The target was a YCII-related domain-containing protein from Agaricomycetes.

Target sequence: MSSQPSSAPARQKFIVYAPDMSDEGAFQRRLSVRQSHLDNATIQAGNGVVKLGGAMLTPESIVPGAEKKMVGSVFVCEAESLEAVRNLMENDVYYTNGVWDKEKLVILPLVLAIANLPAPA

Starting nanobody (VHH), numbered sequentially along the chain: QLQLVESGGGLVQPGGSLRLSCEASGSTRPLDIMAWYRQAPGKQRELVAWIYSSGSTDYADSVKGRFTISRDNAKNTVYLQMNSLRPEDTAIYYCAAIDWRWSLARDHWGKGTPVTVSS

The two are predicted to dock like this:
Amino acid sequence: MSSQPSSAPARQKFIVYAPDMSDEGAFQRRLSVRQSHLDNATIQAGNGVVKLGGAMLTPESIVPGAEKKMVGSVFVCEAESLEAVRNLMENDVYYTNGVWDKEKLVILPLVLAIANLPAPA
Amino acid sequence: QLQLVESGGGLVQPGGSLRLSCEASGSTRPLDIMAWYRQAPGKQRELVAWIYSSGSTDYADSVKGRFTISRDNAKNTVYLQMNSLRPEDTAIYYCAAIDWRWSLARDHWGKGTPVTVSS
Repeated sequence: MSSQPSSAPARQKFIVYAPDMSDEGAFQRRLSVRQSHLDNATIQAGNGVVKLGGAMLTPESIVPGAEKKMVGSVFVCEAESLEAVRNLMENDVYYTNGVWDKEKLVILPLVLAIANLPAPA
Repeated sequence: QLQLVESGGGLVQPGGSLRLSCEASGSTRPLDIMAWYRQAPGKQRELVAWIYSSGSTDYADSVKGRFTISRDNAKNTVYLQMNSLRPEDTAIYYCAAIDWRWSLARDHWGKGTPVTVSS
């Protein structure tokens, strides 16, 4: 039972759309567990699993001077399977602590055509 | 680089008051939220109060009506006025600057200021 050769299966890209719960307590829960979420996201970025990540905002948030209001998270992931990405998201503290609305979580395979985003400042 | 320095902690009797300060220096970029957290020995850190860049505020249920967060933009300082203090408020209080643009970066934290409420 020798180890598999270095030609492991190609990894796939996935989009994750993770809206927050809409109740008044959701943002407090987000802030309460945010450090744990960022710790995991940093690990997954370092491992090459999370290729893009960020917070989604209300449309009103982009008006100059407006209070920015978060309404969810978005990711682009690279992994061996949809199930691997699903497991990652469902073990995230935002999922397990009711920050993300699990009924609205979307994970789909992604064909990446253009990637021109600058790194975050 | 952003630096946060807390001050104003100390020993106080139950029912007393303290005002914590958090002075921010070293960054010109807008911050989305300044927040106070606290951590009692052997306990998880908990969110206490937060203030948006707009000046809007919110609080954990355990401190509503007793604590007030505010900011002074001229001094680049955020305050936590703590009234009607109880022994359960004993903790190290940390100031945090939260910037939602960084999903990969840790938030900025002060080193904390201890508060002890004892008879």

All structures and outcomes described here were computed, and none was measured.

## Variant 1: W100Y and R106L

In the binder's CDR3, Trp100 lay against target Leu57, Lys68 and Met70, while Arg106 touched target Gln35 and formed a salt bridge with Asp39. Computed binding was essentially unchanged, so the starting design remained the parent sequence. Tyr100 kept the same partners and hydrogen-bonded to the Lys68 backbone, while Leu106 met target Leu38 and Asp39. Both original side chains appeared replaceable.

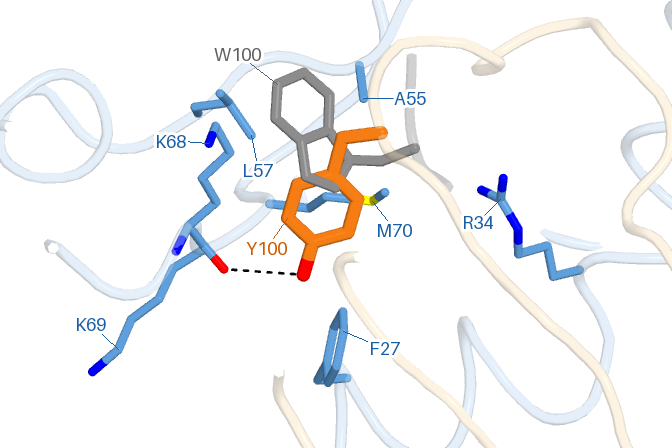
W100Y, with the old side chain in gray, the new in orange, and target residues including Leu57, Lys68 and Met70 in blue. Dashes in these pictures mark polar contacts in a single prediction; some don't hold up in repeat predictions, and the text doesn't count them.

## Variant 2: I33W and R106Y

Ile33 in CDR1 contacted target Phe27 and Leu31, and binder Arg106 contacted target Gln35 and Asp39. This variant was expected to be a far weaker binder. Trp33 kept both partners, Tyr106 engaged target Leu38 and Thr42, and binder Asp32 reached target Lys68. Tryptophan may have been too bulky at position 33, although neither mutation was tested alone.

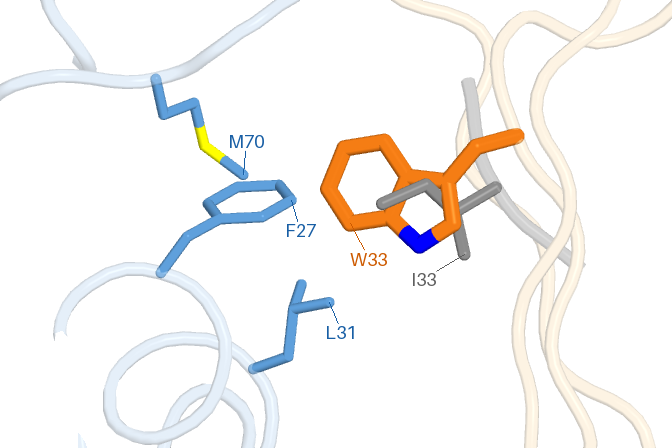
I33W beside target Phe27, Leu31 and Met70.

## Variant 3: R106K

Binder Arg106, the salt-bridge partner of target Asp39, became lysine. Computed binding held steady. Despite retaining the charge, lysine only grazed target Leu38, suggesting that the bridge contributed little.

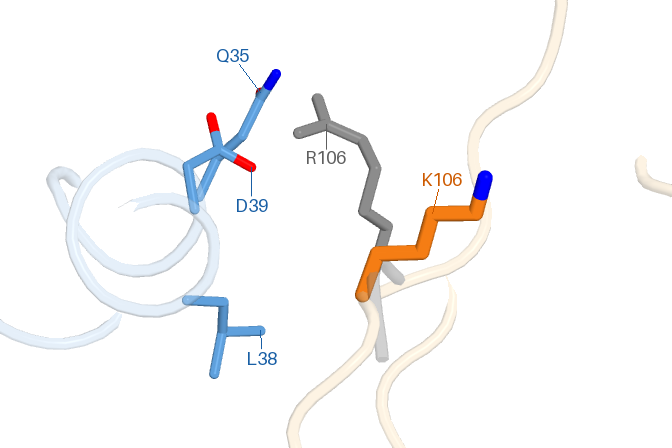
R106K with target Gln35, Leu38 and Asp39.

## Variant 4: A105Y and D107Y

In CDR3, Ala105 brushed target Leu38, and Asp107 formed a salt bridge with target Arg34. With tyrosine at both positions, computed binding went down. Tyr105 made only marginal contacts, Tyr107 engaged target Gln35, and binder Ile33 and Arg106 lost contact with target Leu31 and Gln35, respectively. Removing the charge opposite Arg34 was a plausible cause, though the pairing left this uncertain.

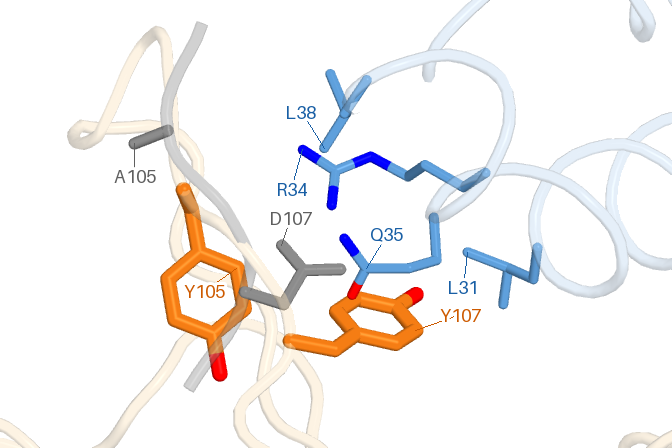
A105Y and D107Y near target Arg34, Gln35 and Leu38.

## Variant 5: Y52V

Tyr52 in CDR2 rested against target Phe27 and Glu67. The variant was expected to bind about as well as the parent sequence. Valine retained only the Glu67 contact, and binder Arg29 approached the similarly charged target Lys68. The aromatic ring seemed dispensable.

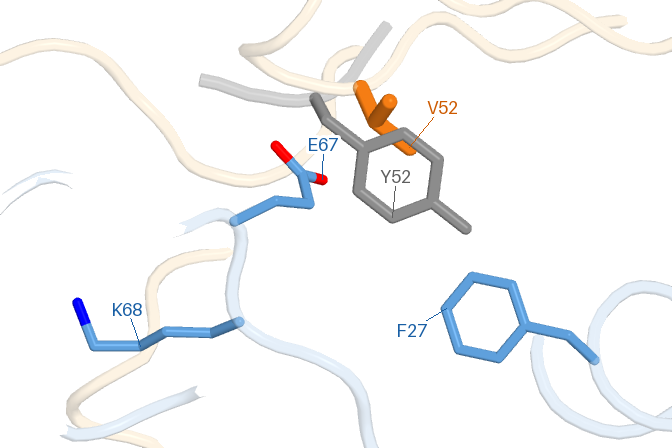
Y52V with target Phe27, Glu67 and Lys68.

## Variant 6: S54N

Ser54 in CDR2 hydrogen-bonded to target Glu67. The mutation left computed binding about level. Asparagine touched Glu67 without that bond, which may have been worth little in competition with water.

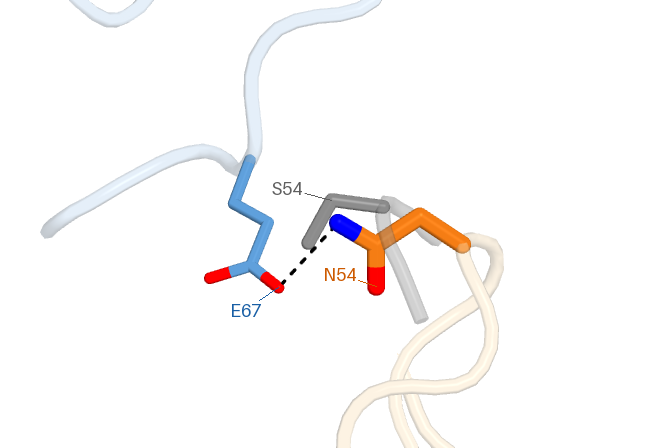
S54N next to target Glu67.

## Variant 7: D32E and I33E

In CDR1, Asp32 skimmed target Lys68, and Ile33 lay against target Phe27 and Leu31. The double mutant was expected to be a weaker binder. Glu32 had no stable partner, and Glu33 scarcely reached Lys68. Binder Ile98 lost target Arg34, while binder Leu104 gained target Gly53. Placing a charge against a hydrophobic patch probably hurt, but the two mutations were not separated.

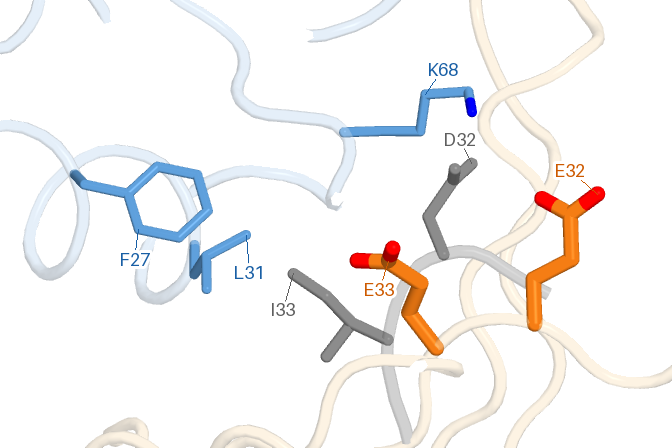
D32E and I33E with target Phe27, Leu31 and Lys68.

## Variant 8: A105W

Binder Ala105, in light contact with target Leu38, became tryptophan. Computed binding showed no clear change. Trp105 reached target Ala41, a gain perhaps offset as binder Ile33 and Arg106 lost target Leu31 and Gln35, respectively.

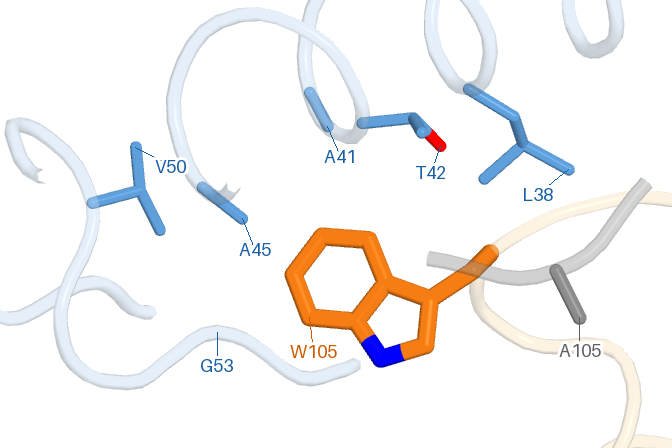
A105W near target Leu38, Ala41 and Thr42.

## Variant 9: S103R

Ser103 in CDR3 made glancing contact with target Gly53. With arginine there, computed binding stayed much the same. Arg103 leaned on target Pro120, but binder Trp109 lost its packing against target Gln35, possibly an even exchange.

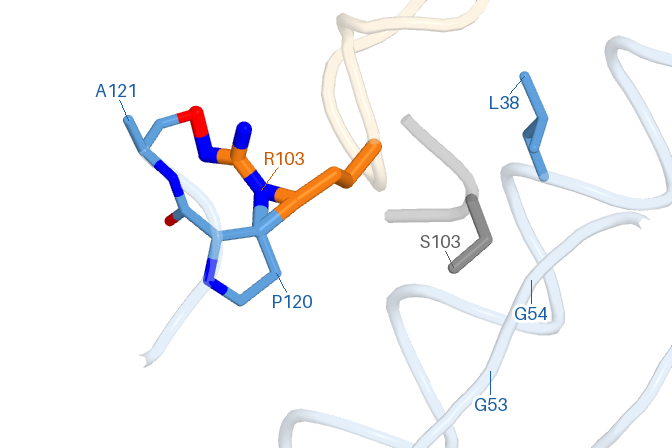
S103R with target Gly53, Pro120 and Ala121.

## Variant 10: S103N

The same binder serine, just within reach of target Gly53, became asparagine. The result was expected to be neither a stronger nor a weaker binder. Asn103 touched target Pro120 and hydrogen-bonded to the Ala121 backbone, and binder Trp100 gained target Leu31. Chain ends are often mobile, which may have limited the value of the terminal contacts.

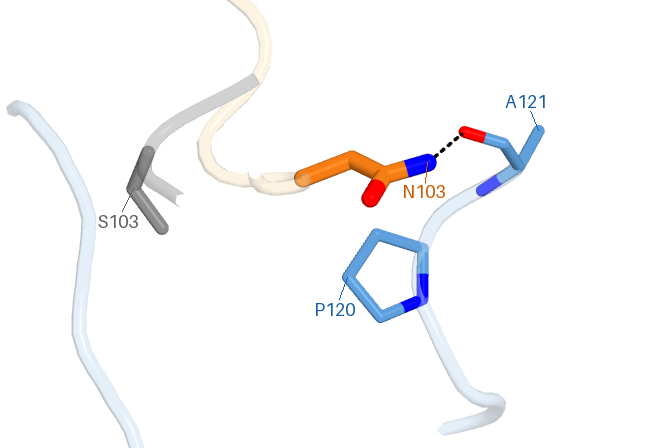
S103N near target Pro120 and Ala121, with the old binder overlaid on the new pose.

## Variant 11: S56Q

Ser56 in CDR2 lightly touched target Glu67. Computed binding hardly moved. Glutamine merely brushed target Lys69, consistent with a peripheral position, and binder Trp109 lost its packing against target Gln35.

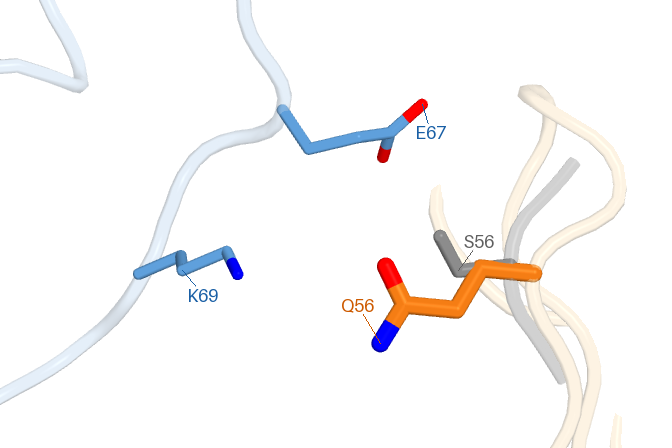
S56Q with target Glu67 and Lys69.

## Variant 12: S103M and L104Y

In CDR3, Ser103 grazed target Gly53, and the Leu104 backbone hydrogen-bonded to target Thr42. Binding was expected to be similar to that of the parent sequence. Neither new residue held a lasting contact, suggesting that the original side chains were not anchors.

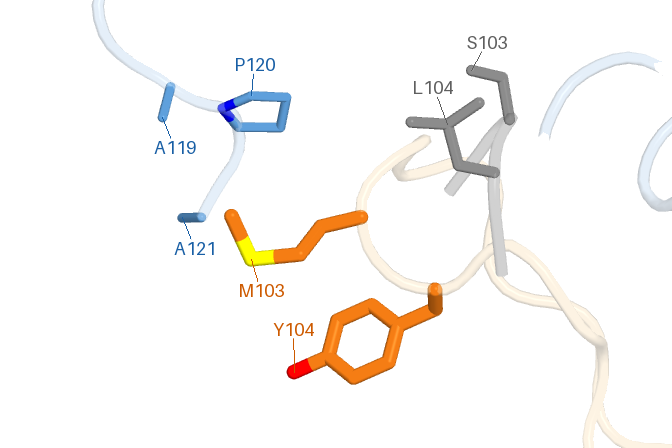
S103M and L104Y near target Ala119, Pro120 and Ala121, with the old binder overlaid on the new pose.

## Variant 13: W100F

Binder Trp100 sat among target Leu57, Lys68 and Met70. Computed binding went up, and this variant became the parent sequence. Phe100 contacted target Phe27, Lys68 and Met70. Binder Asp32 gained a salt bridge to Lys68, and target Gln35 traded packing with binder Trp109 for a hydrogen bond to the Asp107 backbone. A smaller, wholly nonpolar ring may have suited this largely hydrophobic site. In variant 1, the tyrosine hydroxyl or the accompanying R106L could have masked such a benefit.

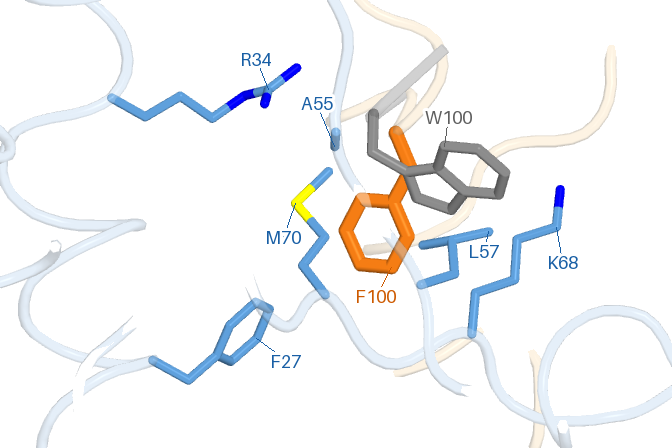
W100F among target Phe27, Leu57, Lys68 and Met70.

## Variant 14: W50V

Trp50 in CDR2 covered target Gln28 and Leu31. Computed binding was comparable to that of the new parent sequence. Valine kept only Leu31, and the pose shifted. New backbone hydrogen bonds, from binder Tyr59 to target Gln28 and binder Ser103 to target Ala121, may have compensated for losses that included the salt bridge made by binder Asp32.

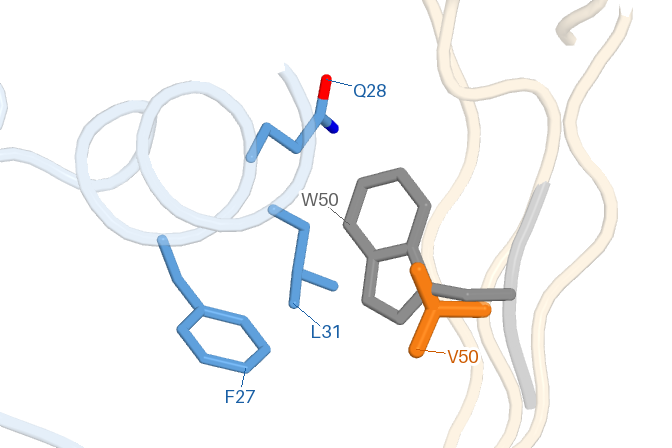
W50V with target Phe27, Gln28 and Leu31.

## Variant 15: Y52S and T57S

In CDR2, Tyr52 contacted target Phe27 and Glu67, whereas Thr57 had no stable partner. This variant was expected to be a stronger binder, and both mutations entered the parent sequence. Ser52 and the binder's Ser54 backbone formed hydrogen bonds to Glu67, while Ser57 stayed out of contact. Target Gln28 gained a hydrogen bond with binder Trp50 and packed against binder Asp58 instead. Binder Asp32 lost its salt bridge, and Ser56 its hydrogen bond to Glu67. Serine at position 52 may have helped by combining small size with a hydroxyl, which valine lacked, but a contribution from T57S could not be excluded.

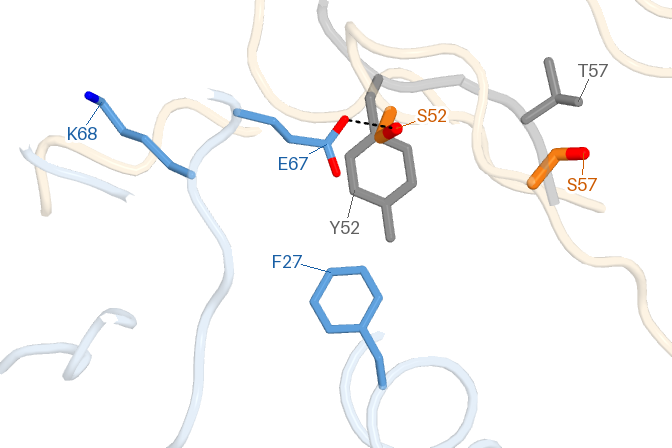
Y52S and T57S with target Phe27, Glu67 and Lys68.

## Variant 16: W102I and R106T

In CDR3, Trp102 skimmed target Arg34 and Pro120, and Arg106 now only brushed target Asp39. No appreciable change in computed binding followed. Ile102 had no lasting partner, Thr106 grazed target Leu38, and binder Leu104 gained target Met70. Neither original side chain seemed to supply much direct support.

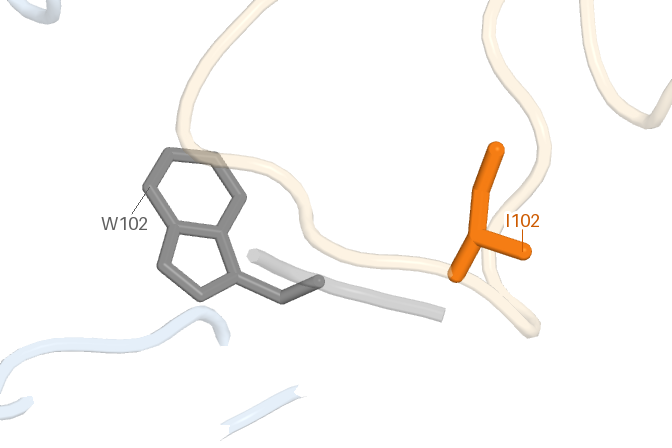
W102I, with the old binder overlaid on the new pose and no target residue close enough to draw.

## Variant 17: W102R

Binder Trp102, in marginal contact with target Arg34 and Pro120, became arginine. Computed binding went up, and the mutation was retained. Arg102 only just reached target Ala121, while the backbone of binder Leu104 gained a hydrogen bond to Arg34. The loop may have settled differently, but arginine's own contacts did not explain the gain.

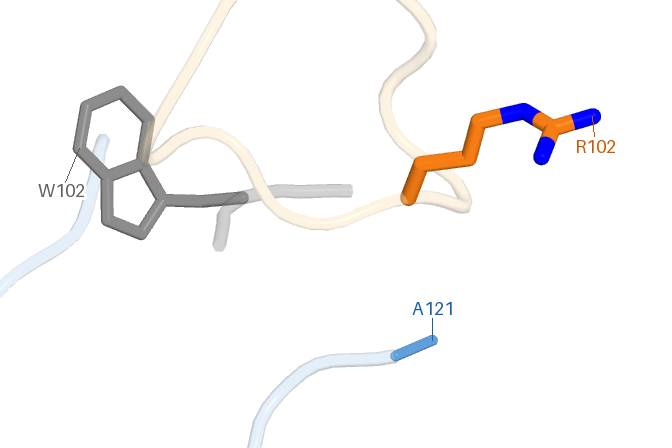
W102R near target Ala121, with the old binder overlaid on the new pose.

## Final sequence and target preferences

The best design, variant 17, carried Y52S, T57S, W100F and W102R and was expected to be a far stronger binder than the starting nanobody.

Final sequence: QLQLVESGGGLVQPGGSLRLSCEASGSTRPLDIMAWYRQAPGKQRELVAWISSSGSSDYADSVKGRFTISRDNAKNTVYLQMNSLRPEDTAIYYCAAIDFRRSLARDHWGKGTPVTVSS

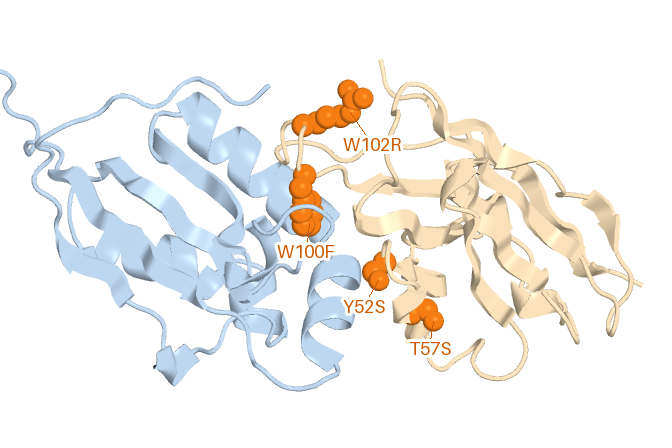
The final complex, with the target in pale blue, the binder in pale orange and side chains differing from the start as orange spheres.

The predictions favored nonpolar binder residues over target Phe27 and Leu31, supplied by Ile33, Leu47 and Trp50, although valine was tolerated at position 50. They also favored a compact aromatic residue, Phe100, against target Leu57, Lys68 and Met70. Among the polar contacts, the small hydroxyl-bearing Ser52 and Ser54 engaged target Glu67, while acidic Asp107, supported by Ile98 and Trp109, engaged target Arg34 and Gln35. Arginine was preferred to tryptophan at binder position 102 for unclear reasons, and positions 56 and 103 to 106 accepted several substitutions without predicted benefit. The predictions argued against a bulky or acidic residue at binder position 33 and against replacing Asp107 with tyrosine, though each of these warnings came from a double mutant.